# Design review: a minibinder against a mycobacterial Mce protein

The target was an Mce protein from Mycobacteriaceae.

Target sequence: MTIHTADDPAGDDPTPCSPALDDTLDVGTDKGAGGAGADSEDPEVVDGKHQRDTSRAWRNRMPPQRLALVMGSVAAVTMGALTSWLGFQTHQAHQASEQRQQFVQVGRQGALNLTTIDWQHADVDVKRILDSATGTFYDEFSQRSQPFIDVVNKVKSKSVGTITEAGLESHSRDTAQVLVAVSVKTTVGDGPEQEPRAWRMRVTVQKVGNDAKVADVEFVV

Starting binder sequence: MSMFEKFKERLRELVEKAKEKGIYNEEIEALLEIVEELDENDGGVFAEIIMYHFEGFLDYMDELLEQ

A model of the two together, with the target as the first chain:
């Protein structure tokens, strides 16, 4: 529970001036004056009149029990605000971590899609690549997707990729670069299955709405 | 010369070598035919994807033609 709202008792609370930062300095300090002197009432005086003094002298604009309530209320509000702020910071950190994990997974899947193409359904495989693509990579690949399908179909190529390594190289709020290594086995026509070949790629992943897509691919040594 | 142009030149050499040996391979002919139409696509990521997908096939054809 990241929010602890301190419920003040019903009542008038002319709060002493509490600039937001003053209470921050008091958070770690004991308010020590917590004397909730609720069990002792000082007889108050009021200017110029002295019936039994039941009216309490408001020369004390803040009698001790009201002062304690105000100080307690300020402390509770401050503690609640600090707790809420810390909970918000922790939530933001978890969201950033989850987003980085999403970027890596999109980079892995993008590399897998590029390396797993079967001539028997090359149009479906290429569509999968384009559906997860954006930016420069989408523009370049979509313009040439039909020639690529034509090559795969004519050559009767079947490739199957297996991720061997993947990791986050760098990231910003909306983008990340993921290094992915894929082992690719290929068969062409009626030929033998070829020995696996390593594909090493730097995949740039970009946030698109709530999703992430491949925006660029660069082959690395 | 770009890496894609080197790939095309190697492909051309393999096709010619196959013809000299009287070996017909439908797949390498088809690959050359389509790749030649991509001359203006030199140096792009698409060209690299093509090279990576088919470099092993070129190696296989090299080995086949050495027999």

All structures and outcomes below are computed predictions, and none has been checked by experiment.

## Trial 1: L31R, L38Y and V45L

Set against the starting design, the L31R/L38Y/V45L variant was predicted to bind far worse. Binder R31 still lay against target V155, Y38 reached target R144, and L45 added target F219 to its contacts with F137 and V217. Binder E27, meanwhile, lost target V188 and G189. Placing a charge against a hydrophobic valine may have been costly, but no change was tested alone. The starting design remained the running best.

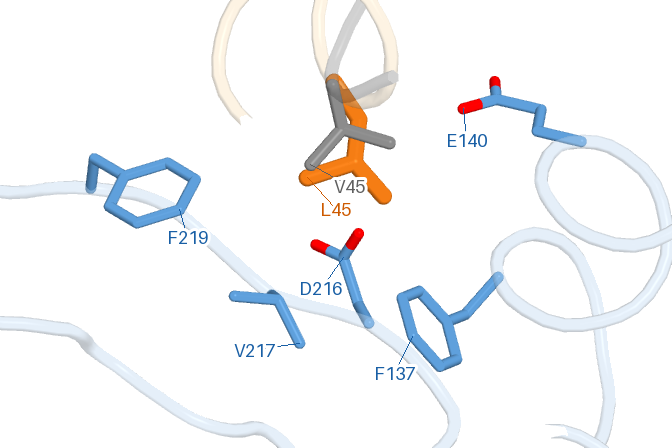
V45L is shown near target F137, V217 and F219, with the old side chain gray, the new one orange and target residues blue. These views use one predicted model apiece and draw its polar contacts as dashes; some don't hold up in repeat predictions, and the text doesn't count them.

## Trial 2: G56E

G56E left predicted affinity about the same. Binder G56, in helix 3, had only grazed target Q194 and R197. Glutamate rested against both, reached target T186 and formed a salt bridge with R197. The cost of stripping water from the charges may have offset that pairing. The change was not kept.

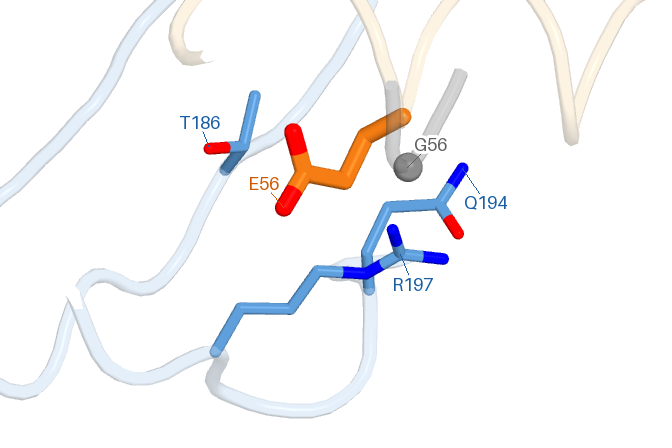
G56E is shown with target T186, Q194 and R197.

## Trial 3: Y52I, H53F and G56D

The Y52I/H53F/G56D variant bound worse in the model and was dropped. Binder H53 had hydrogen-bonded to target S159 and the backbone of L114. Phenylalanine occupied much the same pocket without those bonds, and the binder shifted on the target. Binder I52 retained target W199 and F219, while D56 paired with target R197. Losing all polarity at position 53 was a plausible cause, though not an isolated one.

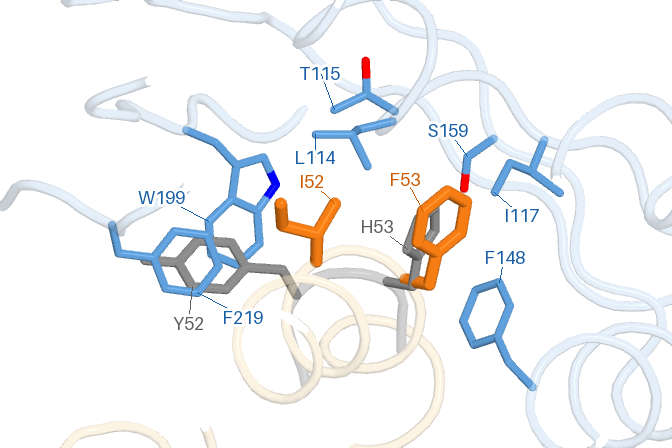
H53F and Y52I are shown with target L114, F148, S159, W199 and F219.

## Trial 4: E27L, F46W and F54I

The model suggested that E27L, F46W and F54I together greatly hindered recognition of the target. Binder F54 had spanned target V151, V155 and S157, whereas isoleucine reached only V151. Binder position 27 exchanged target V155, V188 and G189 for K154, and W46 kept the neighbours of F46. The binder also moved. Thinner coverage of the target's valines may have contributed, and all three changes were discarded.

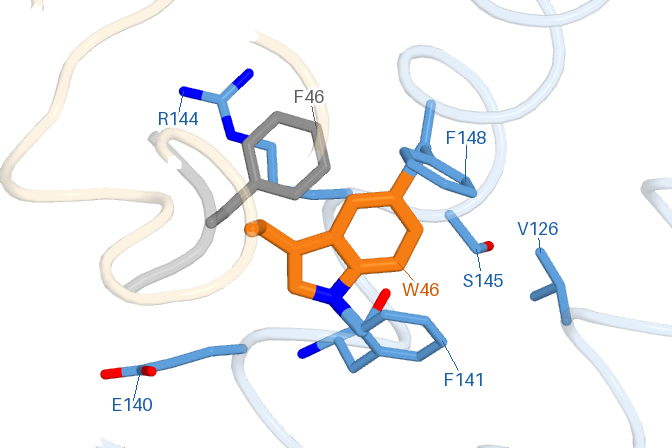
F46W is shown with target F141, R144 and F148.

## Trial 5: F54N, F57W and Y60G

Introducing F54N, F57W and Y60G sharply weakened predicted binding. The small, polar binder N54 scarcely reached target V151 and V155, and G60 gave up the tyrosine's contact with target P192. Binder W57 kept the old contacts and added target V155. The loss of the rings at 54 and 60 seemed the likelier cause. Nothing was carried forward.

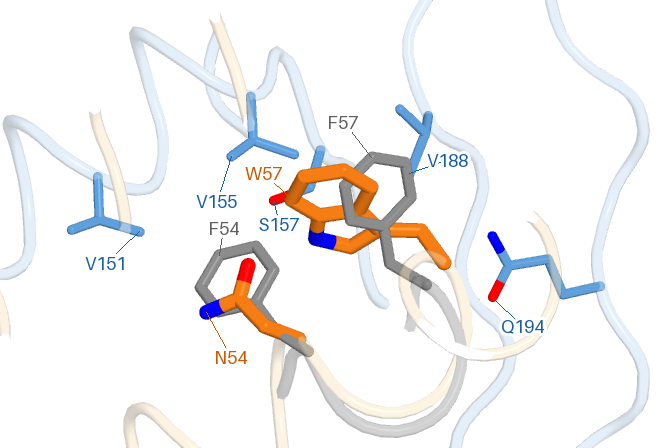
F57W and F54N are shown with target V151, V155, V188 and Q194.

## Trial 6: L31K, I34V and D59E

Compared with the running best, the L31K/I34V/D59E variant showed far inferior predicted binding and was set aside. Binder E59 preserved the salt bridge to target R197, while the shorter V34 touched only target V151. Binder K31 sat against target V155 and the like-charged K154. As in trial 1, a positive charge at position 31 was a suspect, but it came with other changes.

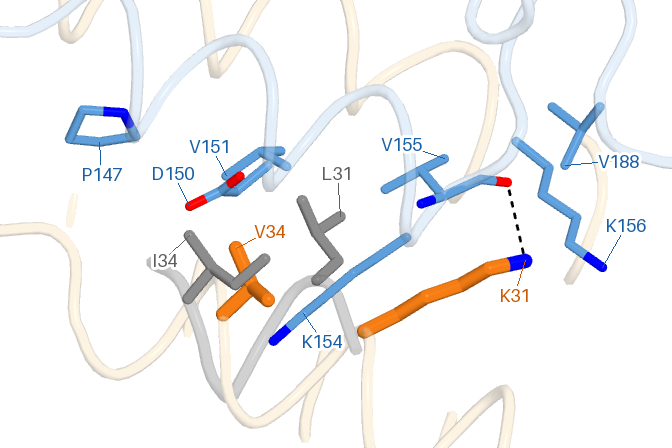
I34V and L31K are shown with target D150, V151, K154 and V155.

## Trial 7: E33Q, I34R and F54N

Together, E33Q, I34R and F54N greatly lowered predicted affinity. Binder position 33 had little contact before or after. Binder R34 gained a salt bridge to target D150, but N54 again made only glancing contact with target V151 and V155. The new charge pair apparently could not make up for lost hydrophobic packing, and the changes were not kept.

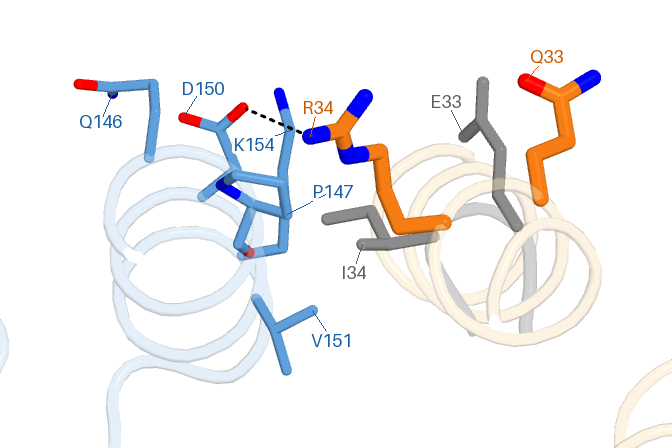
I34R and E33Q are shown with target P147, D150, V151 and K154.

## Trial 8: G56R

The G56R variant was predicted to bind worse and was rejected. The new arginine hydrogen-bonded to target Q194 but brought its positive charge close to target R197, and the binder shifted. Since glutamate had been tolerated here, charge repulsion was a reasonable explanation.

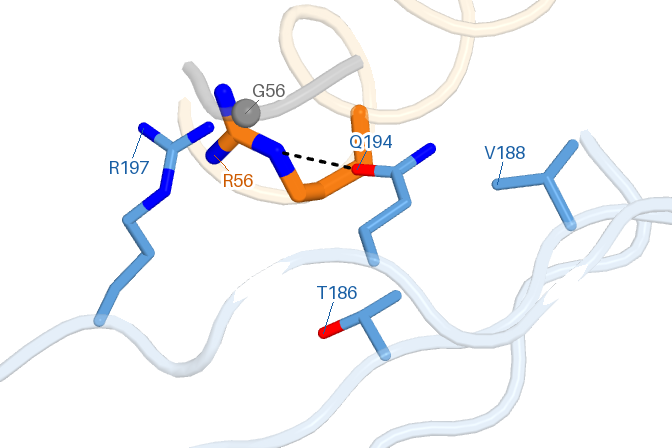
G56R is shown with target T186, V188, Q194 and R197.

## Trial 9: I34L

The model suggested that I34L enhanced recognition of the target. Binder I34, in helix 2, had touched target D150, V151 and K154, and leucine kept only V151. Nearby, binder L31 moved from target V155 to V151, and binder E26 formed a salt bridge with target K154. Those rearrangements had also appeared in trial 2 without benefit, so the contacts did not readily explain the gain. Leucine's greater preference for helices may have helped. This variant became the running best.

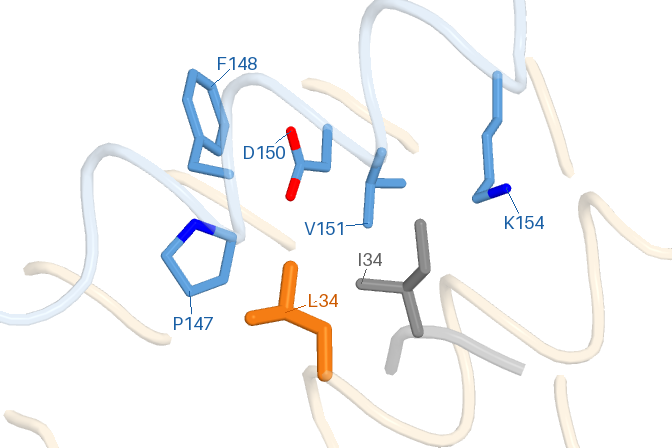
I34L is shown with target P147, D150, V151 and K154.

## Trial 10: F46M, I50V and G56P

Adding F46M, I50V and G56P strengthened predicted binding. Binder M46 kept the contacts with target F141, R144 and F148, and position 50 only brushed F148 either way. Binder P56 retained the backbone hydrogen bond to target Q194 that glycine made in the running best, and added packing against target T186 and R197. Proline's compact, uncharged ring or methionine's flexibility may have improved the fit, but their effects could not be separated. All three joined I34L in the running best.

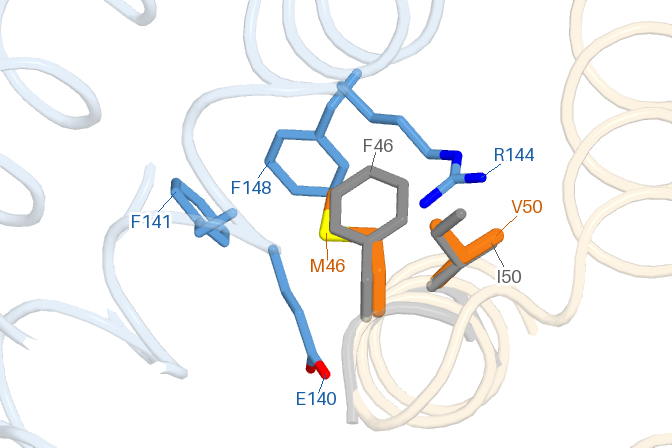
F46M and I50V are shown with target E140, F141, R144 and F148.

## Trial 11: E27D, L34Y and Y52W

Set against the new running best, the E27D/L34Y/Y52W variant was about equal in predicted binding. Binder Y34 added target F148 and a hydrogen bond to the backbone of target R144, while W52 stayed on target W199 and F219. Binder D27 lost target V155, and E26 lost its salt bridge. Gains and losses may have cancelled, and the changes were not adopted.

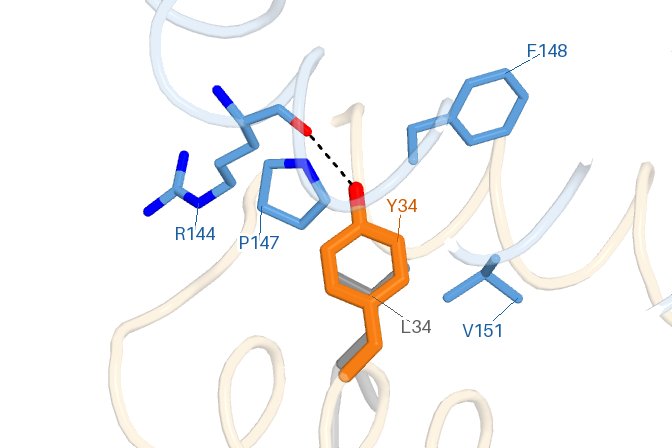
L34Y is shown with target R144, P147, F148 and V151.

## Trial 12: A30M, Y52R and H53Q

A30M, Y52R and H53Q left predicted affinity essentially unchanged and were not kept. Binder M30 extended from target K154 to D150 and V151, and R52 still lay against target W199 and F219. Binder Q53 lost several of histidine's contacts, including the bond to target L114, but kept target F148 and hydrogen-bonded to S157. Unlike the phenylalanine of trial 3, glutamine could find another polar partner, which may explain the tolerance.

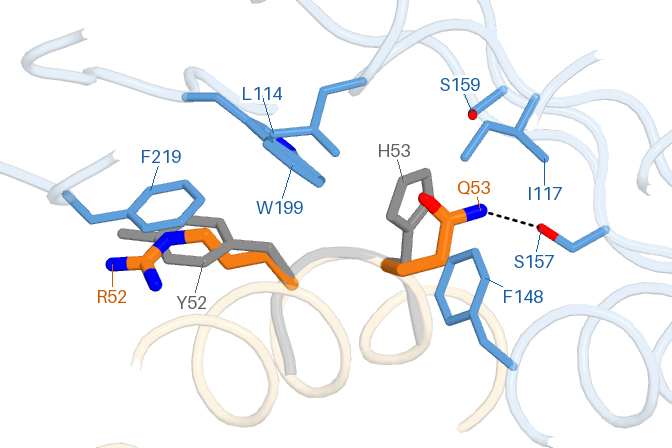
H53Q and Y52R are shown with target L114, F148, S157, W199 and F219.

## Trial 13: L38E, F54L and Y60S

The L38E/F54L/Y60S variant bound far worse in the model. Binder E38 gained a salt bridge to target R144. However, binder L54 lost target F148 and V152, which phenylalanine reached in the running best, and S60 gave up the tyrosine's packing against target V188 and G191. As in trial 5, removing both rings was the likely cost. The running best stood.

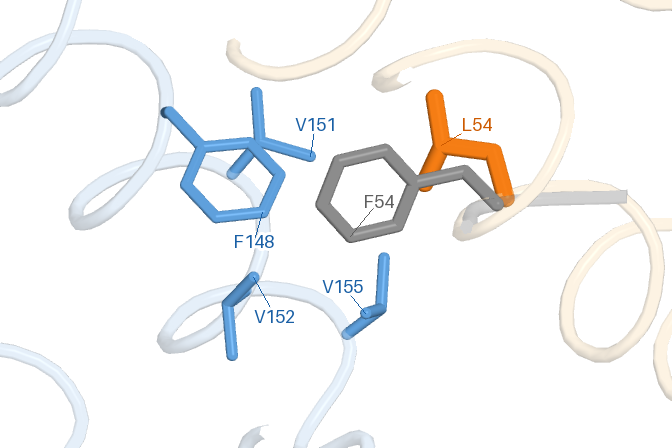
F54L is shown with target F148, V151, V152 and V155.

## Trial 14: A30M

The model suggested that A30M alone had no clear effect on recognition, and it was not retained. Methionine kept alanine's contact with target K154 and added D150, charged neighbours that probably offered little hydrophobic reward. The result also made it less likely that A30M had masked a penalty from the other changes in trial 12.

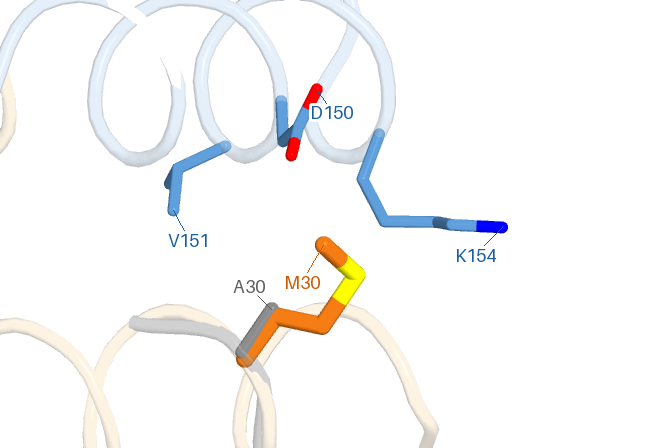
A30M is shown with target D150, V151 and K154.

## Trial 15: A30D, F54A and E55N

Introducing A30D, F54A and E55N greatly weakened predicted binding. Binder D30 formed a salt bridge with target K154 while E26 lost its own, and N55 lost only a marginal contact with target R197. Binder A54 hardly reached the hydrophobic patch that phenylalanine had covered, probably the main loss. These changes were discarded.

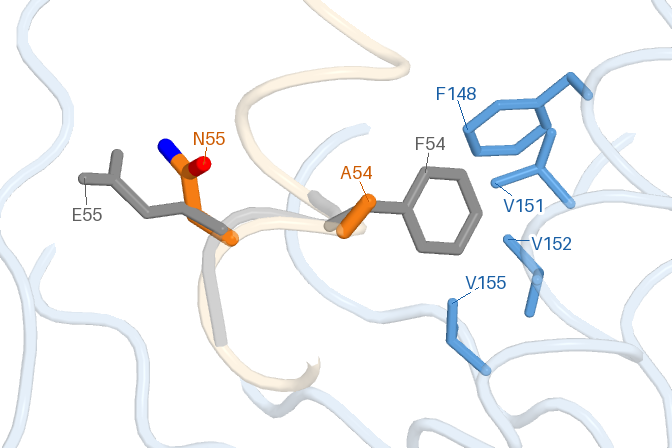
F54A and E55N are shown with target F148, V151, V152 and V155.

## The final design

The best design came from trial 10 and carried I34L, F46M, I50V and G56P. It was predicted to bind far better than the starting design, and its interface was modelled with confidence.

Final binder sequence: MSMFEKFKERLRELVEKAKEKGIYNEEIEALLELVEELDENDGGVMAEIVMYHFEPFLDYMDELLEQ

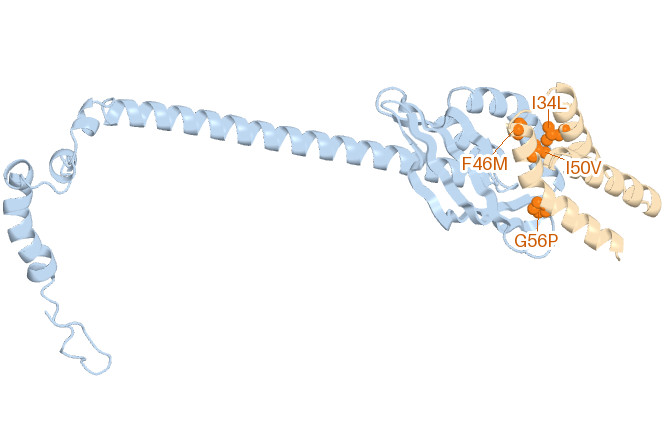
The final complex is shown with the target pale blue, the binder pale orange, and the I34L, F46M, I50V and G56P side chains as orange spheres.

## What this target wants from a binder

The predictions favored a largely hydrophobic helix 3, with binder F54 covering target F148, V151, V152 and V155. Every variant with isoleucine, leucine, asparagine or alanine there fared far worse, although each carried other changes. Binder V45, M46, I49 and Y52 covered the region around target F141, W199 and F219, while binder F57 and Y60 lay against target V188. Position 52 tolerated other large side chains, and position 53 appeared to prefer one able to hydrogen-bond.

On helix 2, the predictions favored leucine at binder position 34, the only improvement traced to a single change. M46, V50 and P56 were favored as a set.

They argued against arginine at binder position 56, beside target R197, and less directly against a positive charge at 31 or a small residue at 60. No variant improved when a substituted residue formed a new salt bridge, so preserving hydrophobic coverage looked more useful than adding charge pairs.